# Mutations in a minibinder against dynein regulatory complex subunit 2

The target is dynein regulatory complex subunit 2.

Target sequence: MGPKKKGKKSGKLSKMTEEERLAYEEQKNLAEEELKKKKEDMLTQFFKAKEERATKFNINKLNHQWRNIMREKQIQGTEEGPGNSESDIERIVDRKDATIKSLAKDLQEADEQYSMALRAHLQNVDGLIDQQKLRIQSLQQEYEEEMEVIHEEFDTERAIMIGPA

Starting binder sequence: SEEEEFYREIIREAMKPIRIEAKLLKLMIENGFDEKLIRDLAEAVELYIEFALFVMEETGVYDEEDYREAKRLLKEVREILS

All structures and binding outcomes below are computed predictions rather than measurements.

## Trial 1: E13Q+D34E

The binder carrying E13Q+D34E is predicted to bind about as well as the starting design, which serves as the baseline. In binder helix 1, Q13 lies against target Y114 just as E13 does, suggesting that this contact does not need a negative charge. In the binder's loop, E34 keeps the backbone hydrogen bond that D34 makes to target Q65 and adds another hydrogen bond to the same residue. Neither mutation is carried forward.

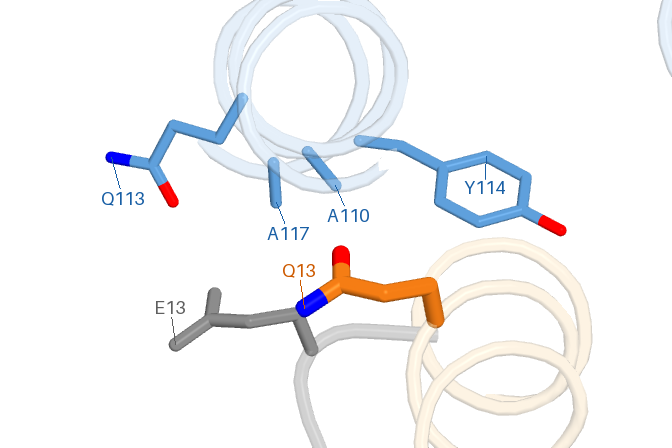
Close-up of E13Q, with the old side chain in gray, the new one in orange, and target A110, Q113, Y114 and A117 in blue. In every panel, a dashed line is a polar contact in that particular model; the text goes by what most predictions agree on, which may be fewer bonds.

## Trial 2: F6Q+P17I

Against the baseline, F6Q+P17I is predicted to improve binding. Both positions lie in helix 1. Where F6 rests against target H121, Q6 forms a hydrogen bond with it and also reaches target N124. P17 touches only target A110, whereas I17 extends to D111 and Y114 as well.

Glutamine plausibly suits its polar neighbors, while isoleucine offers more nonpolar surface and restores the backbone hydrogen bond donor that proline lacks. The trial does not separate these contributions, and both mutations enter the baseline.

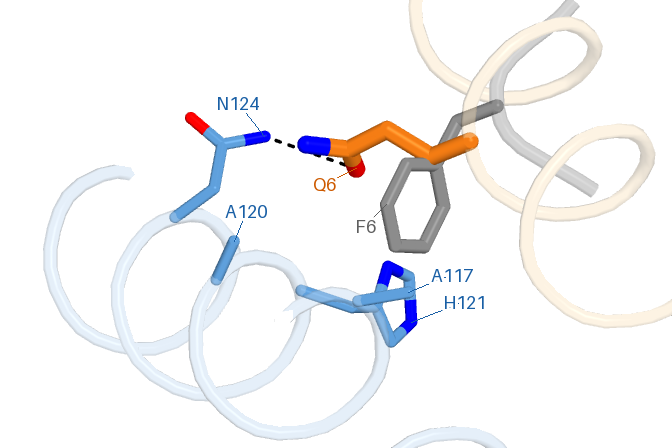
Close-up of F6Q with target A117, A120, H121 and N124.

## Trial 3: F33W+L41A

Predicted binding of the F33W+L41A variant is far weaker than that of the baseline. Loop residue F33 normally nestles among target L62, Q65, W66 and I69, and L41 in helix 2 meets target F57. The variant cannot be placed reliably on the target, so its contacts are unknown. Tryptophan may be too bulky for the site and alanine too short to reach F57, but either could account for the loss. Both are discarded.

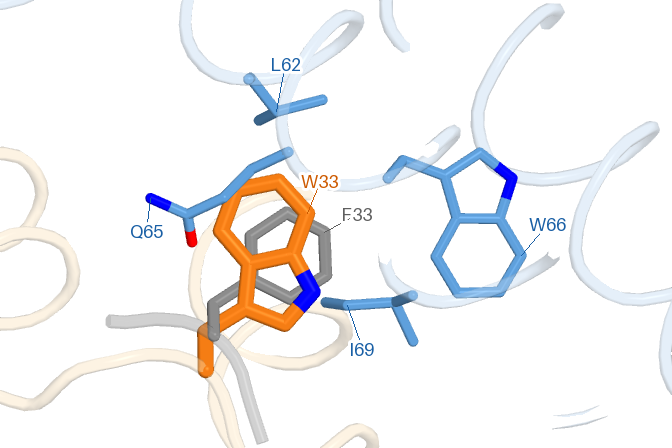
Close-up of F33W, with the variant laid onto the earlier design's pose beside target L62, Q65, W66 and I69.

## Trial 4: I10T+F33Y

For modelled binding, I10T+F33Y is strongly detrimental. In helix 1, T10 replaces the nonpolar contact of I10 with a hydrogen bond to the same target residue, H121. Y33 retains the neighbors of F33 and adds a hydrogen bond to the backbone of target L62. Elsewhere, binder Q6 loses its hydrogen bond to H121, and binder E9 parts from target A117.

The new hydrogen bonds may not repay the cost of taking hydroxyl groups out of water, though each mutation's share is unresolved. The baseline stands.

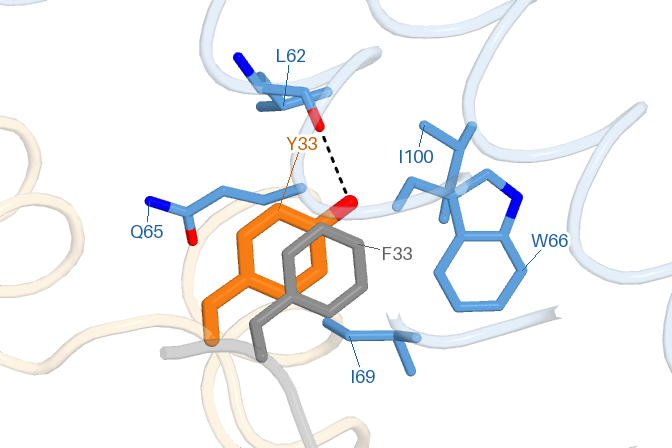
Close-up of F33Y with target L62, Q65, W66, I69 and I100.

## Trial 5: K23A+E43K

Should the binder carry K23A+E43K, its affinity is expected to fall sharply. K23 in helix 1 lies along target L103, which A23 only grazes. In helix 2, E43 has a marginal contact with target K56, and K43 finds no stable partner. Binder L47 loses target A49, while target E40 gains a hydrogen bond from binder Y7 but also comes near the like-charged binder E3.

Removing the aliphatic stem of K23 or placing a positive charge near target K56 could each be costly. Neither mutation is kept.

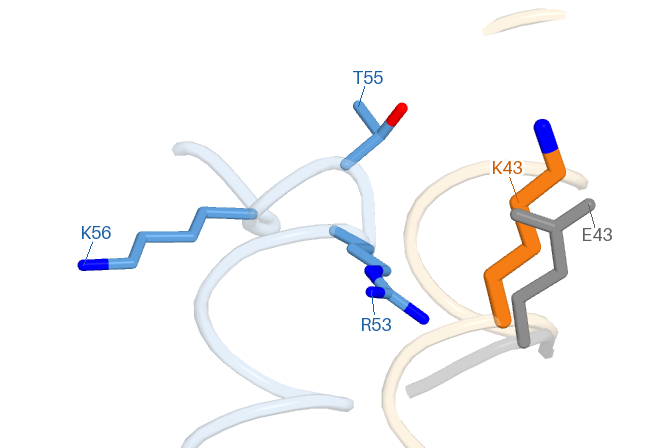
Close-up of E43K with target R53, T55 and K56.

## Trial 6: D34L

Variant D34L behaves in the prediction as a severely compromised binder. The backbone hydrogen bond between this loop position and target Q65 disappears, and leucine makes no lasting contact in its place. Binder E9, A14 and L24 also lose target A117, Y114 and L103, respectively.

Since glutamate preserves the bond and is tolerated in trial 1, a polar or acidic side chain may help hold the loop in a suitable shape. The baseline retains D34.

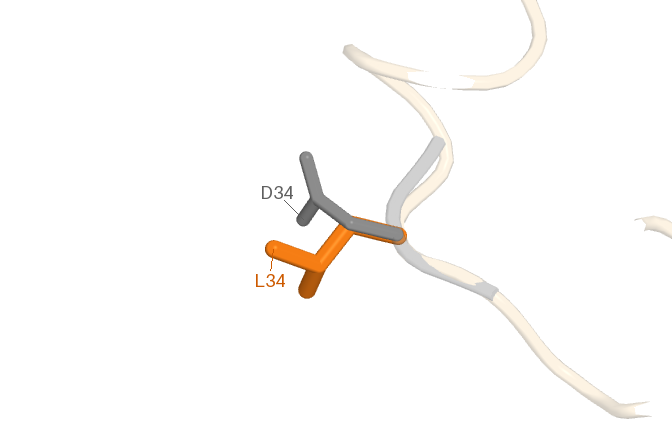
Close-up of D34L, with the old binder laid onto the new pose.

## Trial 7: I10V

With I10V, the binder is predicted to roughly match the baseline. I10 contacts target H121, whereas the shorter V10 sits against target A117, and binder L47 loses its contact with target A49. Valine is also nonpolar and beta-branched, which may explain why it can stand in for isoleucine. With no clear gain, I10 stays.

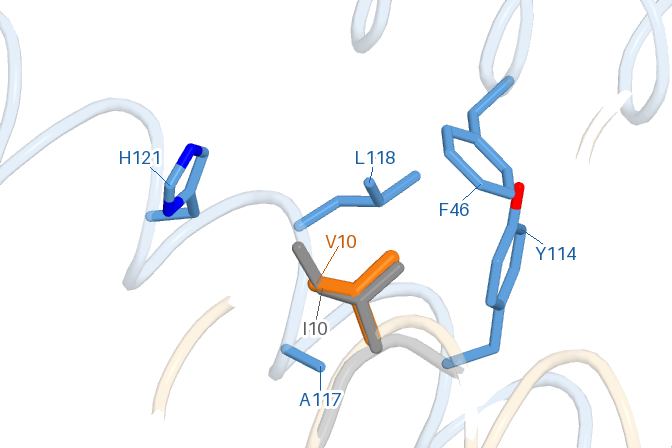
Close-up of I10V with target F46, Y114, A117, L118 and H121.

## Trial 8: A14L

Relative to the baseline, A14L is predicted to yield a better binder. This helix 1 position touches target Y114 both before and after the mutation, and the new contacts arise elsewhere: binder I10 gains target F46 and Y114, and binder L47 gains target E52.

The larger leucine probably fills space beside the tyrosine ring and helps neighboring side chains settle into a hydrophobic cluster. A14L joins F6Q and P17I in the baseline.

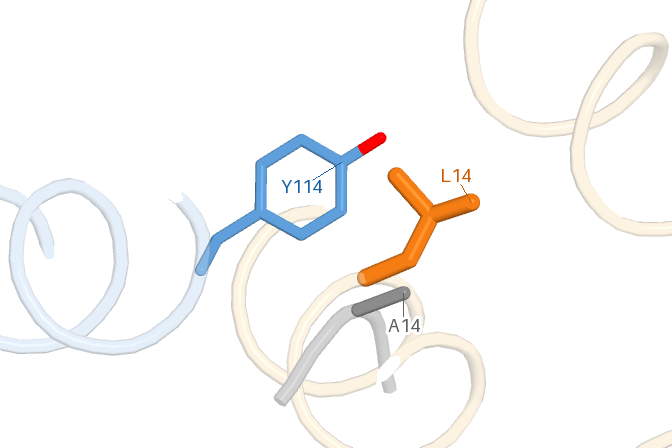
Close-up of A14L with target Y114.

## Trial 9: I20V

The computed binding of the I20V variant is much weaker than the baseline's. In helix 1, V20 touches the same target residues as I20, namely L103, D106 and L107. Farther away, binder E3 loses target K39, and binder I10 loses target Y114 and L118.

A shorter side chain might shift how the helix seats, but the local contacts do not explain so large an effect. I20 is retained.

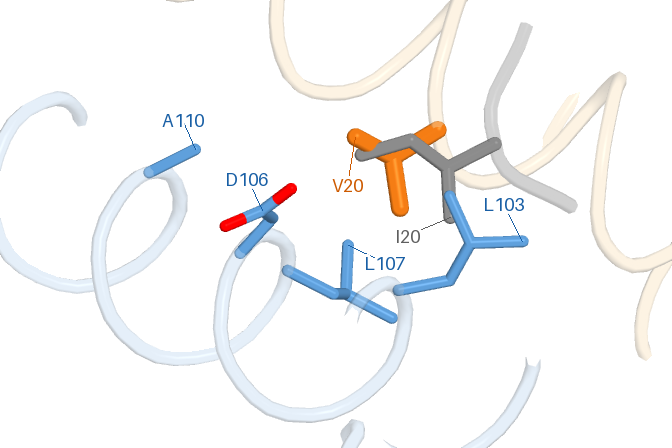
Close-up of I20V with target L103, D106, L107 and A110.

## Trial 10: F33Q+E43H

As far as predicted binding goes, F33Q+E43H is highly damaging. No dependable bound structure emerges for the variant. In the baseline, F33 engages target L62, Q65, W66 and I69, while E43 merely brushes target K56. Loss of the aromatic ring is therefore the likelier cause, although this pair alone cannot establish that. The baseline is unchanged.

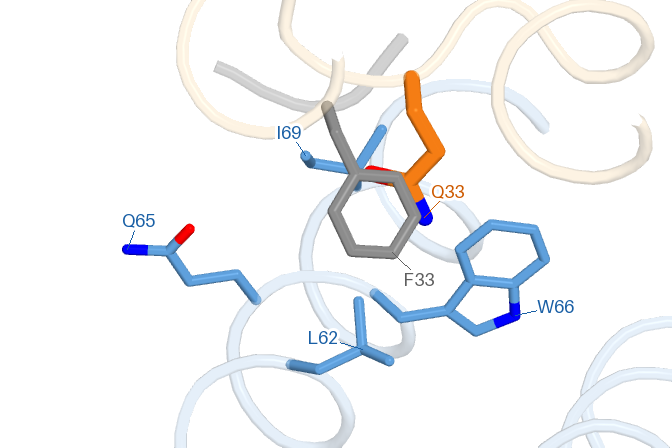
Close-up of F33Q with target L62, Q65, W66 and I69.

## Trial 11: E13I

If the binder takes on E13I, its affinity is expected to fall. Like E13, I13 lies against target Q113 and Y114. Around it, binder K16 gains target A110, but binder E9 and I10 both lose target A117, and I17 loses target D111.

Given that glutamine is tolerated in trial 1, this position may prefer a flexible, polar-tipped side chain to one that branches near the backbone. E13I is not adopted.

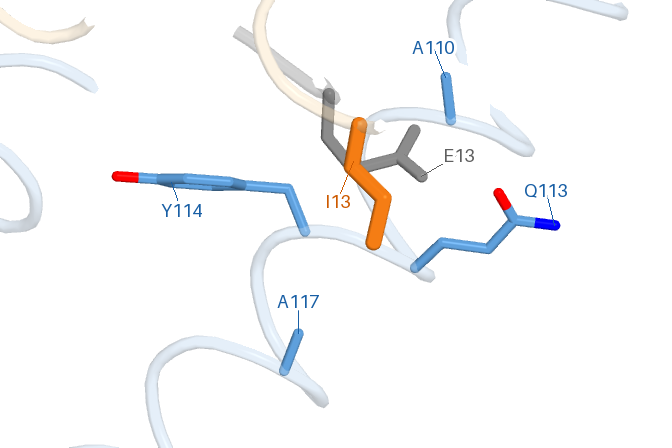
Close-up of E13I with target A110, Q113, Y114 and A117.

## Trial 12: F33Y

Variant F33Y is modelled as a far poorer binder than the baseline. Its position on the target is too uncertain to assign contacts. The sole change is a hydroxyl on the ring that normally sits among target L62, Q65, W66 and I69, suggesting little tolerance there for extra length or polarity.

F33Y could thus account for the loss in trial 4, although the baseline differs and the effect of I10T alone remains unknown. F33 stays.

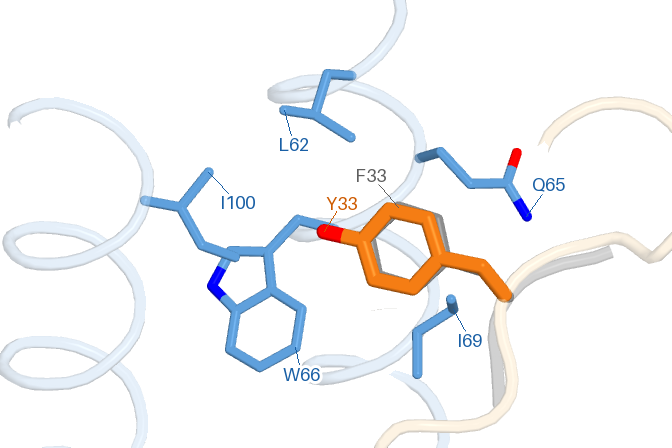
Close-up of F33Y with target L62, Q65, W66, I69 and I100.

## Trial 13: F33Q

The binder carrying F33Q is predicted to underperform the baseline by a wide margin. Again, no reliable binding arrangement is found. A polar amide is presumably a poor substitute for a phenyl ring against target L62, W66 and I69. The result shows that F33Q causes a large predicted loss even without E43H, and the mutation is rejected.

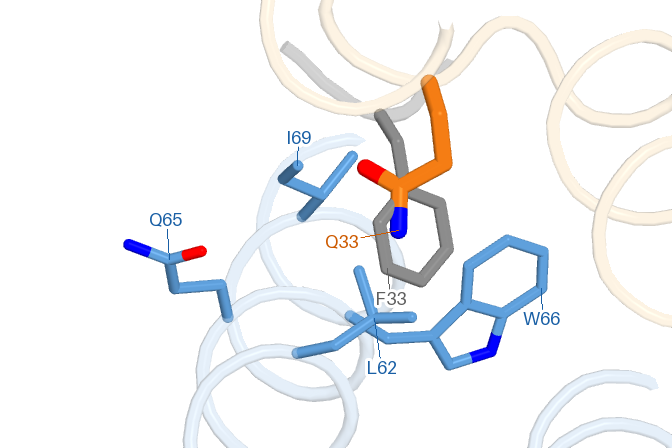
Close-up of F33Q with target L62, Q65, W66 and I69.

## Trial 14: Q6E+E13G

Compared with the baseline, Q6E+E13G is predicted to weaken binding. E6 forms hydrogen bonds with target H121 and N124 but lacks the close packing of Q6 against them. G13 gives up target Q113 and scarcely reaches Y114. Binder K16 gains target A110, while binder E9 loses target A117.

Glycine removes a contacting side chain and may loosen the helix, although the new charge at position 6 could also contribute. Neither mutation is carried forward.

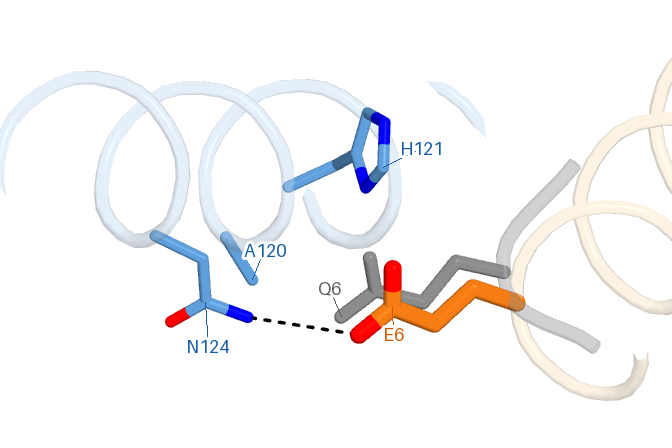
Close-up of Q6E with target A120, H121 and N124.

## Trial 15: M28K

Predicted binding of the M28K variant falls far below that of the baseline. M28, late in helix 1, rests against target L62, and the variant has no trustworthy pose for comparison. Lysine would bring a charge to a nonpolar patch also used by binder F33 and L37, which is likely unfavorable. The baseline keeps M28.

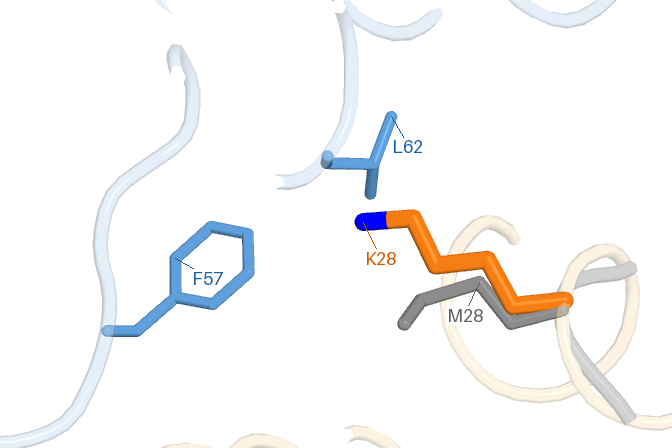
Close-up of M28K, with the variant laid onto the earlier design's pose beside target F57 and L62.

## Final design: F6Q+A14L+P17I

The best design carries F6Q+A14L+P17I. It is predicted to bind far better than the starting design, and its interface is modelled with confidence.

Final binder sequence: SEEEEQYREIIRELMKIIRIEAKLLKLMIENGFDEKLIRDLAEAVELYIEFALFVMEETGVYDEEDYREAKRLLKEVREILS

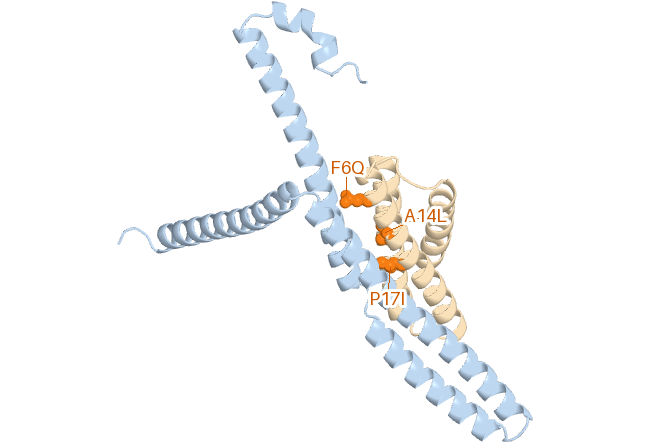
The whole final complex, with the target in pale blue, the binder in pale orange, and side chains that differ from the start as orange spheres.

## What the predictions favor

Along binder helix 1, the predictions favor substantial aliphatic side chains facing the target from L103 to L118: leucine at 14, isoleucine at 20, and isoleucine or valine at 10. I17 is favored together with Q6, which hydrogen-bonds to target H121. Position 13 appears to suit glutamate or glutamine.

In and near the loop, they favor phenylalanine at 33 against target L62, Q65, W66 and I69, methionine at 28, and an acidic residue at 34 that preserves the backbone bond to Q65. The final model also has a salt bridge from binder E21 to target R53, and binder L41, L47 and F51 against target F57, A49 and F46, respectively, but none of these positions is tested alone.

The changes to avoid are tyrosine or glutamine at 33, lysine at 28, leucine at 34, valine at 20 and isoleucine at 13. F33W+L41A, K23A+E43K and Q6E+E13G are disfavored as pairs. Overall, the predictions reward closely fitted nonpolar contacts bordered by polar residues, and an added hydrogen bond is no guarantee of improvement.